The target was the ribonuclease P protein component from Helicobacter.

Target sequence: MKLDSLKTKAEFDFIYKNARRFFHKSFVLYALRISHYKPKHFKDKRILEGIKSHQATLYLGLSISRKIGKANKRNLIKRRVRAIVYENRATFADFIFVFVAKEGITNVDFATLRADILFSFVKICEMYAKAPKAPMSRIES

Starting minibinder sequence: MALLSRLFRMSSASRARFRRILAMVDRAGRTLFREAYRENGGNEKAARAALRRFQRKFRRLLRRLLQQ

The predicted pose of the binder on its target:
Amino acid sequence: MKLDSLKTKAEFDFIYKNARRFFHKSFVLYALRISHYKPKHFKDKRILEGIKSHQATLYLGLSISRKIGKANKRNLIKRRVRAIVYENRATFADFIFVFVAKEGITNVDFATLRADILFSFVKICEMYAKAPKAPMSRIES
Amino acid sequence: MALLSRLFRMSSASRARFRRILAMVDRAGRTLFREAYRENGGNEKAARAALRRFQRKFRRLLRRLLQQ
Repeated sequence: MKLDSLKTKAEFDFIYKNARRFFHKSFVLYALRISHYKPKHFKDKRILEGIKSHQATLYLGLSISRKIGKANKRNLIKRRVRAIVYENRATFADFIFVFVAKEGITNVDFATLRADILFSFVKICEMYAKAPKAPMSRIES
Repeated sequence: MALLSRLFRMSSASRARFRRILAMVDRAGRTLFREAYRENGGNEKAARAALRRFQRKFRRLLRRLLQQ
């Protein structure tokens, strides 16, 4: 499983516009499920194809504003988020993520940050899940 | 009880995804335990308490996911 980065403003804006998201006290997690997403507009299709051309199985963009703290603190947050996403890459495959840090995240320890990111991901999976009762049961026989 | 019944109703693909999520949560719990154990000077009781809080948080969420 290969993890690659989002790099451009256009890629970040595409995710902000099209992804499902979960607002946590210390961050916002955006997650777009690649196999589920069907672009409506040619511009969105082109951006998505550009991302996918890197042939990774998942992607991560980090938005950690200078307001969050000093450079060493921001770099620690970046390293930890990347590690959490990478260590769970098999489960996170088929997603494009953007992680947006919020004020106060520098006070969150690594174990808590991991738990909160995983919780946010499962919440987003819930958002992607269809209603548990399909309109009709599929019965063969 | 209700959990087993709902697992039976899930599609094969949904069940596979749910199992991957369970495995992910289990690994994260083990990592949390080790970190809490280290941070508390080898205090197993404190590490188990941290693990129990983590497990309770995810148990509720995982039950909701099954209700989808």

All structures, and the effect of each sequence change, were computed predictions rather than measurements.

The first candidate carried Phe58Asp in the binder's third helix, where the phenylalanine had packed against the target's Leu118 and Phe119. In this variant, the predicted interaction was greatly weakened relative to the parent, here the starting design. The model could not place the binder with confidence. A short, charged aspartate probably could not replace a ring lying on hydrophobic side chains.

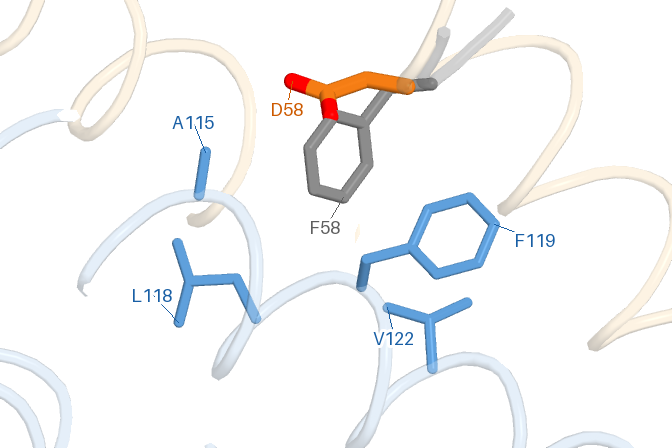
Phe58Asp laid onto the parent's pose near target Ala115, Leu118, Phe119 and Val122, with the old side chain gray, the new one orange and target residues blue. Dashes in these pictures mark polar contacts in a single prediction; some don't hold up in repeat predictions, and the text doesn't count them.

Ala28Glu changed a residue in the binder's second helix that had only grazed the target's Arg114 and Leu118. With this replacement, the binder likely ranked above the parent, and it became the new parent. The glutamate formed a salt bridge with target Arg114, hydrogen-bonded to Asn88 and packed against Asn88 and Leu118. Its length and charge apparently reached partners that alanine could not use. Elsewhere, binder Arg17 took over from Arg64 in pairing with target Glu126.

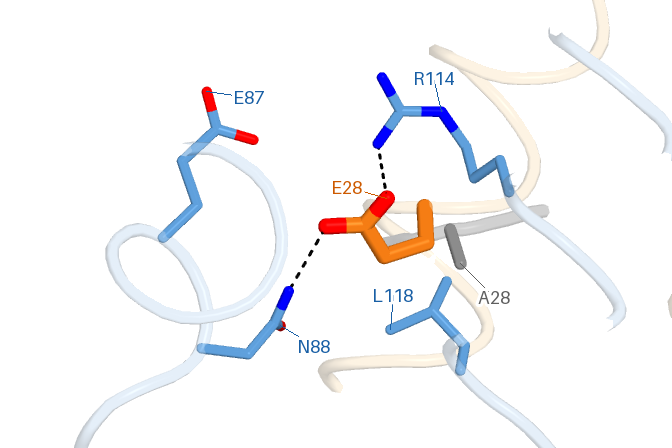
Ala28Glu with target Glu87, Asn88, Arg114 and Leu118.

The next candidate combined Ala36Gly in the second helix with Gln68Leu at the binder's C-terminus. The old residues had lightly touched target Ala111 and Lys130, respectively. Predicted binding went down sharply. Gly36 made no stable contact, Leu68 only brushed the target, and binder Glu35 lost a salt bridge with target Arg80. Glycine may have loosened the helix, but the two effects could not be separated.

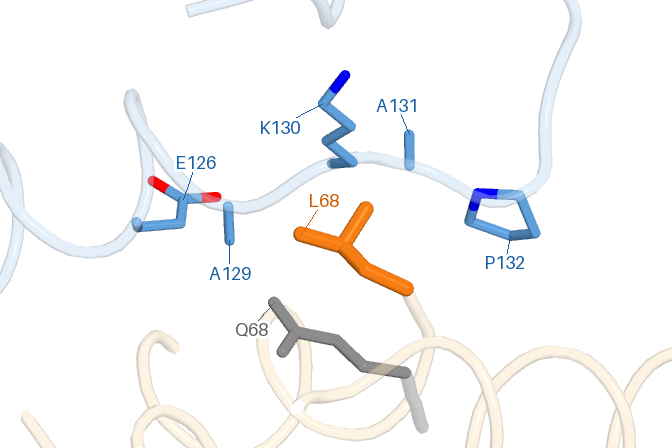
Gln68Leu with target Glu126, Ala129, Lys130, Ala131 and Pro132.

Ser12Pro altered a position early in the binder's second helix that had no lasting contact with the target. In this variant, the modelled interaction was much weaker. Proline made no contact either, yet distant binder residues lost theirs, including Glu39's hydrogen bond to the backbone of target Ala111. Proline's rigid backbone may have changed how the helix sat, though nothing local explained the loss.

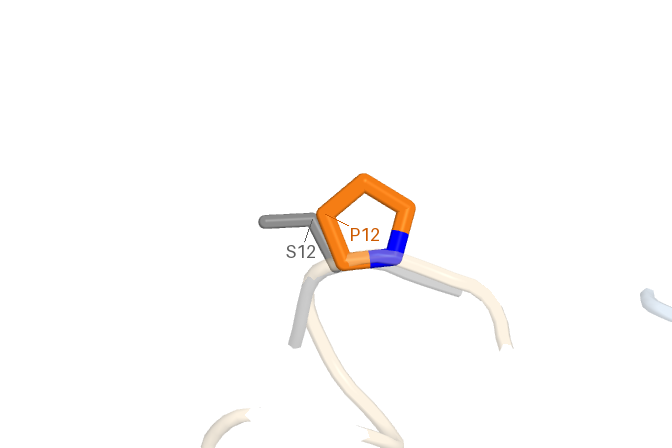
Ser12Pro, with no target residue close enough to be drawn.

Glu39Lys reversed a charge in the binder's second helix. The glutamate had lain against target Asp109 and Phe110 and hydrogen-bonded to the backbone of Phe110 and Ala111. With Glu39Lys, the binder likely ranked below the parent. The lysine scarcely reached Asp109, the pose shifted, and binder Glu28 lost its hydrogen bond to target Asn88. Accepting hydrogen bonds from the backbone, which lysine's side chain cannot do, seemed to matter more than avoiding a nearby like charge.

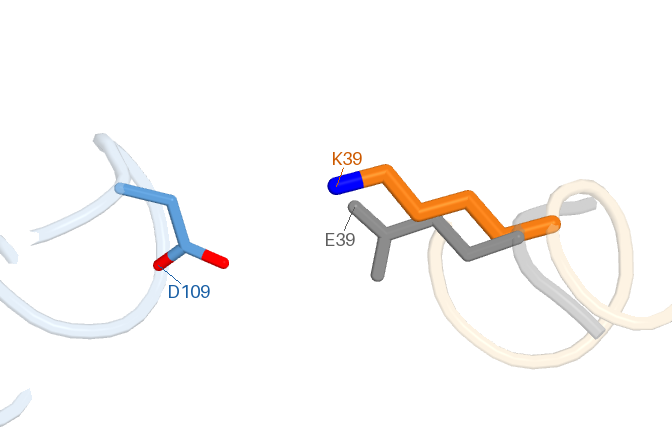
Glu39Lys beside target Asp109, with the old binder laid onto the new pose.

Arg27Tyr and Phe54Val were tried together. Binder Arg27, in the second helix, had hydrogen-bonded to target Asn88, while Phe54, in the third, had rested on target Ala115 and Leu118. Predicted binding fell steeply, and no reliable pose emerged. Valine offers less hydrophobic surface and tyrosine lacks arginine's flexible reach, so either could have been responsible.

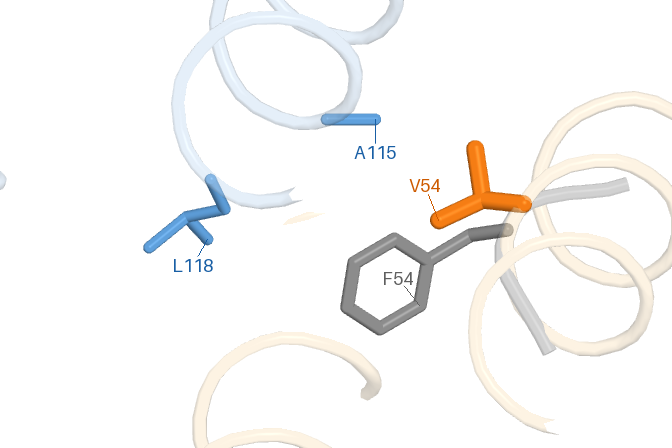
Phe54Val with target Ala115 and Leu118.

Ile21Phe and Ala36Tyr put aromatic rings into the binder's second helix. Ile21 had been in marginal contact with target Thr91, Val122 and Glu126, and Ala36 with Ala111. In this variant, the predicted interaction was greatly weakened. Phe21 packed on target Thr91 and Val122, and Tyr36 on Ala111, but binder Glu35 lost its bridge to target Arg80 and binder Glu39 its packing on Asp109. The added bulk may have disturbed the neighbouring fit.

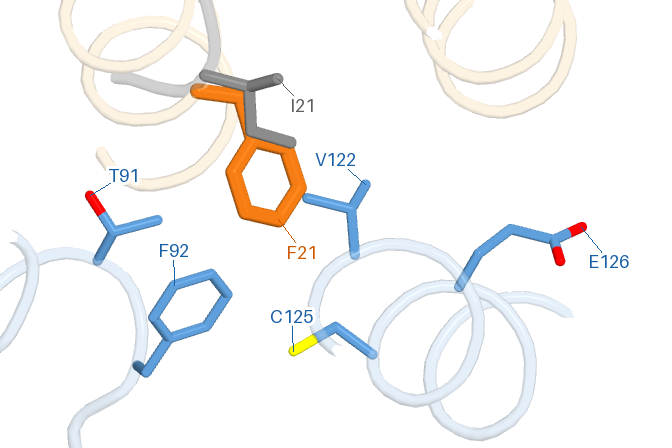
Ile21Phe with target Thr91, Phe92, Val122, Cys125 and Glu126.

Phe58Glu returned to the binder ring that, in this parent, covered target Leu118, Phe119 and Val122. With Phe58Glu, the binder likely ranked far below the parent. The glutamate only skimmed Phe119, and new packing of binder Phe54 on that residue did not compensate. As with aspartate, the probable cause was an acid placed where the target offered a hydrophobic surface.

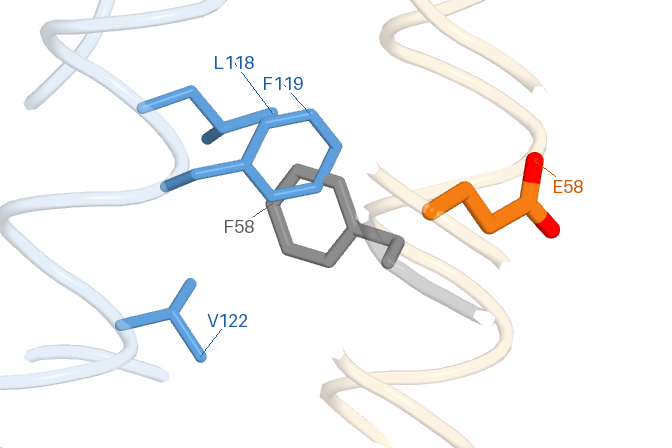
Phe58Glu with target Leu118, Phe119 and Val122.

Arg64Gly and Leu65Ile changed adjacent residues near the end of the binder's third helix. Arg64 had sat close to the similarly charged target Lys123, and Leu65 had packed on target Glu126. Predicted binding went up, and this candidate became the parent, carrying both replacements along with Ala28Glu. Gly64 made no persistent contact, Ile65 kept the packing on Glu126, and binder Gln68 settled against target Lys130. Relief of charge repulsion was a plausible reason, although neither replacement was tested alone.

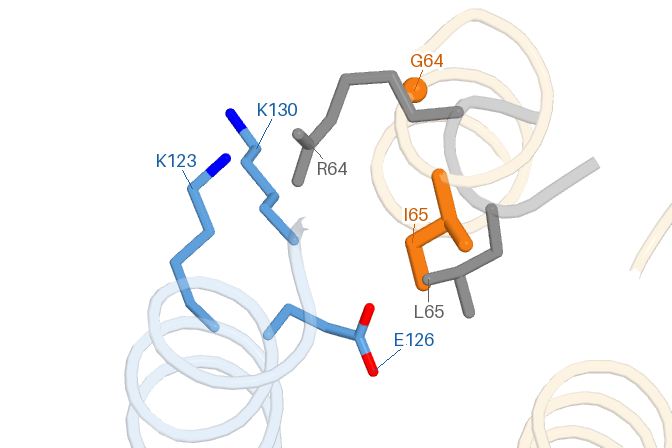
Leu65Ile and Arg64Gly with target Lys123, Glu126 and Lys130.

Thr31Arg was paired with Leu61Pro. Binder Thr31, in the second helix, had packed on target Arg114, and Leu61, in the third, on target Phe119, Val122 and Lys123. In this variant, the predicted interaction was roughly preserved, and the parent was retained. Arg31 bridged to target Glu87 but lay near the positive Arg114, while Pro61 kept Val122 and Lys123 and lost Phe119. The pose shifted, with binder Arg17 trading target Glu126 for Asp94. Gains may have offset losses in this different arrangement, so the result was weak evidence that proline suited the helix.

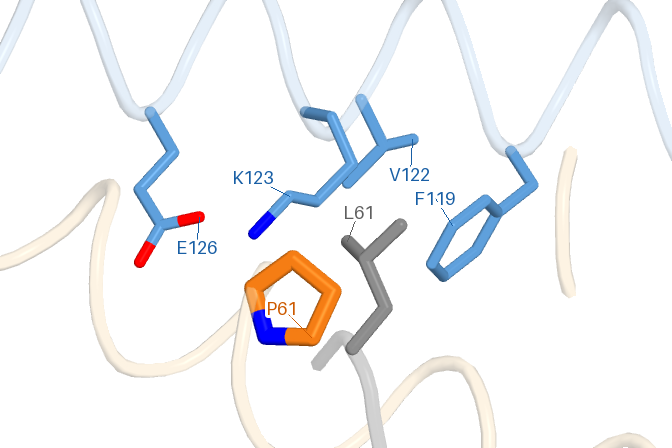
Leu61Pro with target Phe119, Val122, Lys123 and Glu126.

Phe8Arg changed a residue in the binder's first helix that had made no steady contact with the target. With Phe8Arg, the binder likely ranked alongside the parent, and the replacement was not kept. The arginine also stayed clear of the target, which probably explained why so different a side chain was tolerated.

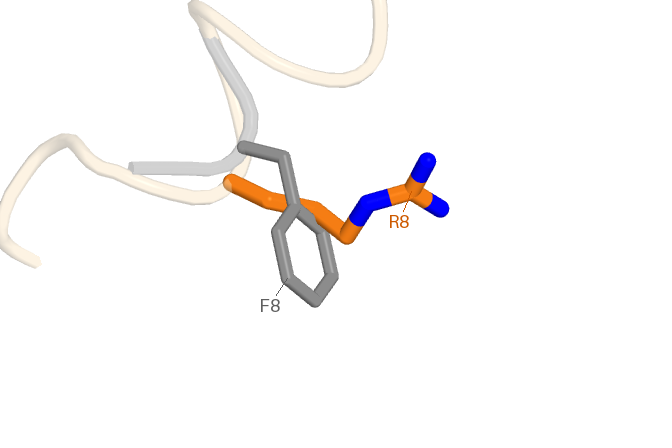
Phe8Arg, with no target residue near enough to be shown.

Another candidate joined Thr31Arg to Lys57Gln. Binder Thr31 had rested on target Arg114, while Lys57, in the third helix, had formed a salt bridge with target Asp116 and packed on Phe119. Predicted binding went down. Arg31 again paired with target Glu87 while lying against Arg114, and Gln57 kept the packing but not the bridge. The pose moved, and binder Glu39 lost its hydrogen bond to the backbone of target Phe110. Either the repulsion or the missing bridge could have contributed.

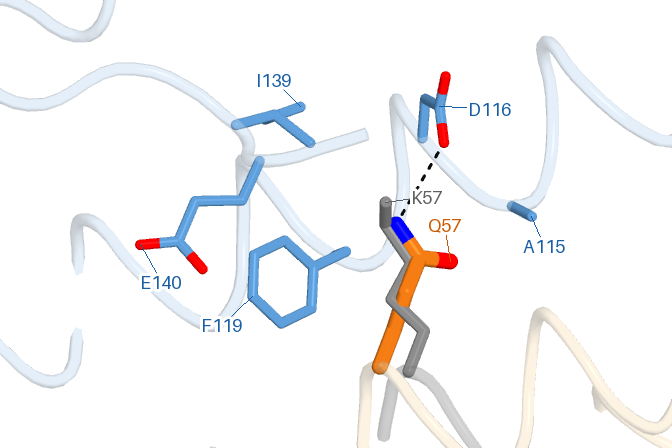
Lys57Gln with target Ala115, Asp116, Phe119, Ile139 and Glu140.

Ser5Glu and Arg59Asn, in the binder's first and third helices, replaced residues with no regular target contact. In this variant, the modelled interaction was much weaker. Neither new residue engaged the target, though binder Phe58 lost its packing on target Val122. The contacts did not account for so large a drop; an effect on the binder's own fold was possible.

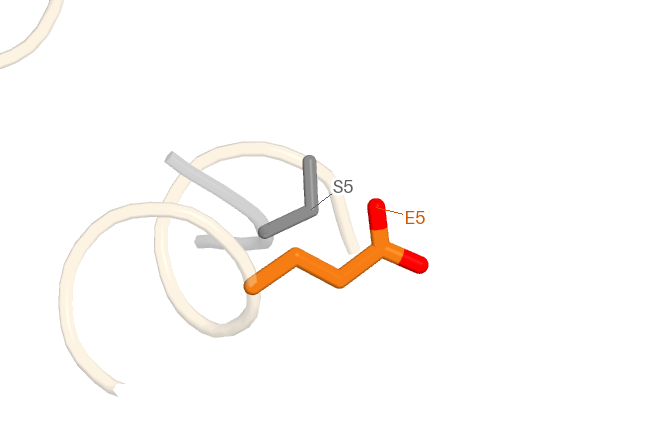
Ser5Glu, with no target residue close enough to appear.

Val25Ile accompanied Thr31Arg in the binder's second helix. Val25 had stayed off the target, whereas Thr31 had touched target Arg114. With this pair, the binder likely ranked below the parent. Ile25 remained out of contact, and Arg31 once more sat between an attractive Glu87 and a repulsive Arg114 on the target. Binder Glu28 lost its hold on target Asn88, and binder Leu32 its packing on Ala115, suggesting that one or both larger side chains had unsettled this stretch.

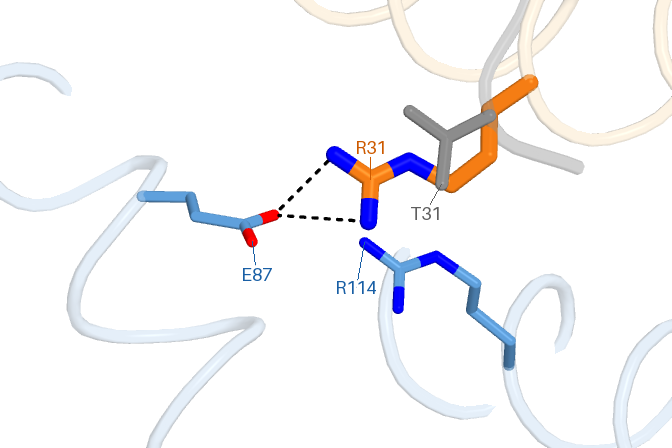
Thr31Arg with target Glu87 and Arg114.

Arg6Lys was combined with Lys57Gln. Binder Arg6, in the first helix, had no consistent target contact, while Lys57 had engaged target Asp116 and Phe119. Predicted binding stayed about level, and the parent stood. Lys6 remained away from the target, Gln57 still packed on Phe119, and binder Arg53 picked up the salt bridge with Asp116. That bridge therefore seemed not to depend on position 57 when a neighbour could supply the charge.

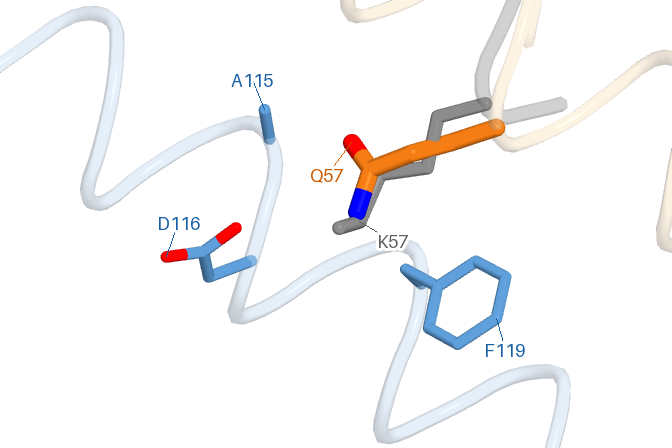
Lys57Gln with target Ala115, Asp116 and Phe119.

Phe58Trp and Ile65Phe enlarged two residues in the binder's third helix, which had packed on the target's Leu118, Phe119 and Val122 patch and on its Glu126, respectively. In this variant, the predicted interaction was greatly weakened. Both new rings kept those partners, but the pose shifted: binder Met24 left target Leu118, and binder Glu28 left Asn88. Extra bulk at either position may have displaced the second helix.

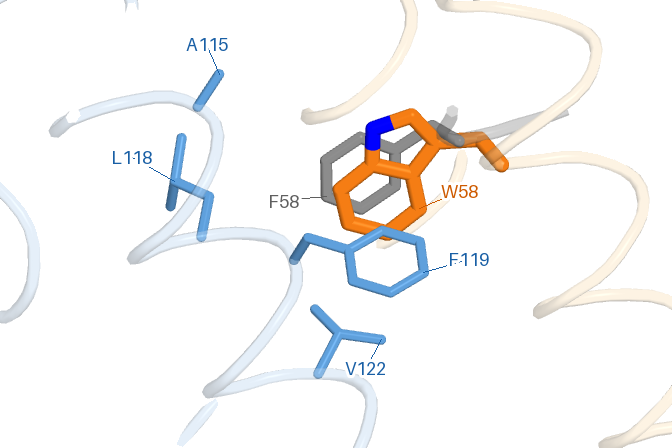
Phe58Trp with target Ala115, Leu118, Phe119 and Val122.

Thr31Arg was also tried with Gln55Val. Binder Thr31 had packed on target Arg114, and Gln55, in the third helix, had no stable target contact. With this pair, the binder likely ranked far below the parent. Val55 stayed off the target, and Arg31 again bridged to target Glu87 beside Arg114. Binder Glu28, Glu35 and Glu39 lost packing on target Asn88, Arg114 and Asp109, respectively. Crowding by arginine or valine's poor helix preference could have contributed. Thr31Arg was never tested alone, but no candidate containing it improved on the parent.

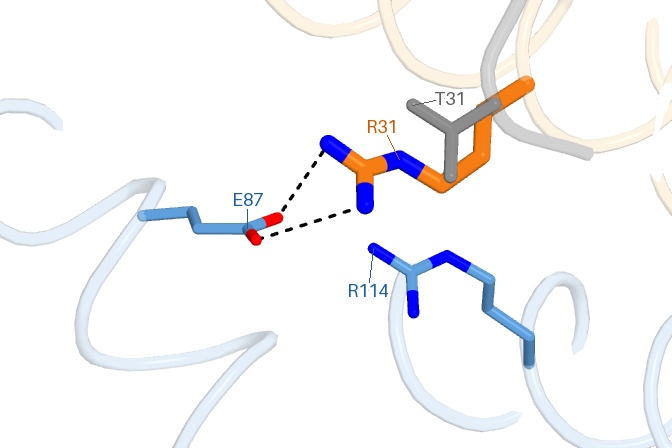
Thr31Arg beside target Glu87 and Arg114.

The best design carried Ala28Glu, Arg64Gly and Leu65Ile. It was predicted to bind far better than the starting design, with a confidently modelled interface.

Final sequence: MALLSRLFRMSSASRARFRRILAMVDREGRTLFREAYRENGGNEKAARAALRRFQRKFRRLLRGILQQ

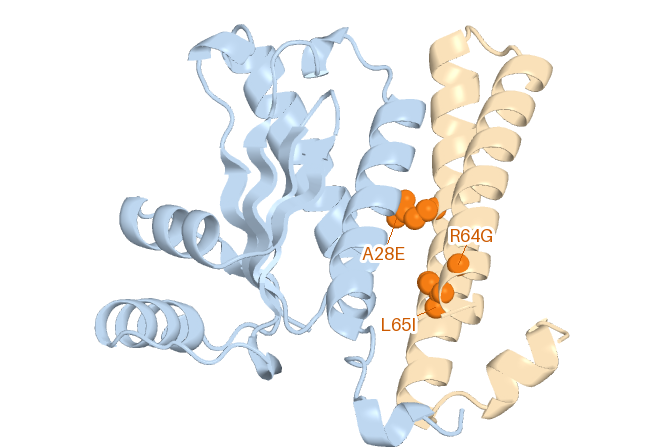
The whole final complex, with the target pale blue, the binder pale orange and the side chains that differ from the start as orange spheres.

The predictions favored a binder that covered the target's hydrophobic Ala115, Leu118, Phe119 and Val122 with its second and third helices. Binder Phe58 was central, supported by Phe54, Leu61, Met24, Ile21 and Leu32. Acids at position 58 fared very poorly, as did the pairs that put larger rings at 58 and 65 or at 21 and 36.

Around that core, the predictions favored glutamate at binder position 28, reaching target Arg114 and Asn88, and at position 39, accepting hydrogen bonds from the backbone of target Phe110 and Ala111. Binder Glu35 also paired with target Arg114, and binder Arg27 hydrogen-bonded to Asn88. Positive binder residues met target Glu126 from position 17 and Asp116 from position 57 or 53. Near target Lys123 and Glu126, glycine at 64 together with isoleucine at 65 was preferred.

The predictions argued against lysine at binder position 39 and gave no support to arginine at 31, beside target Arg114. They also urged caution away from the interface, where Ser12Pro and the Ser5Glu and Arg59Asn pair were very costly without touching the target.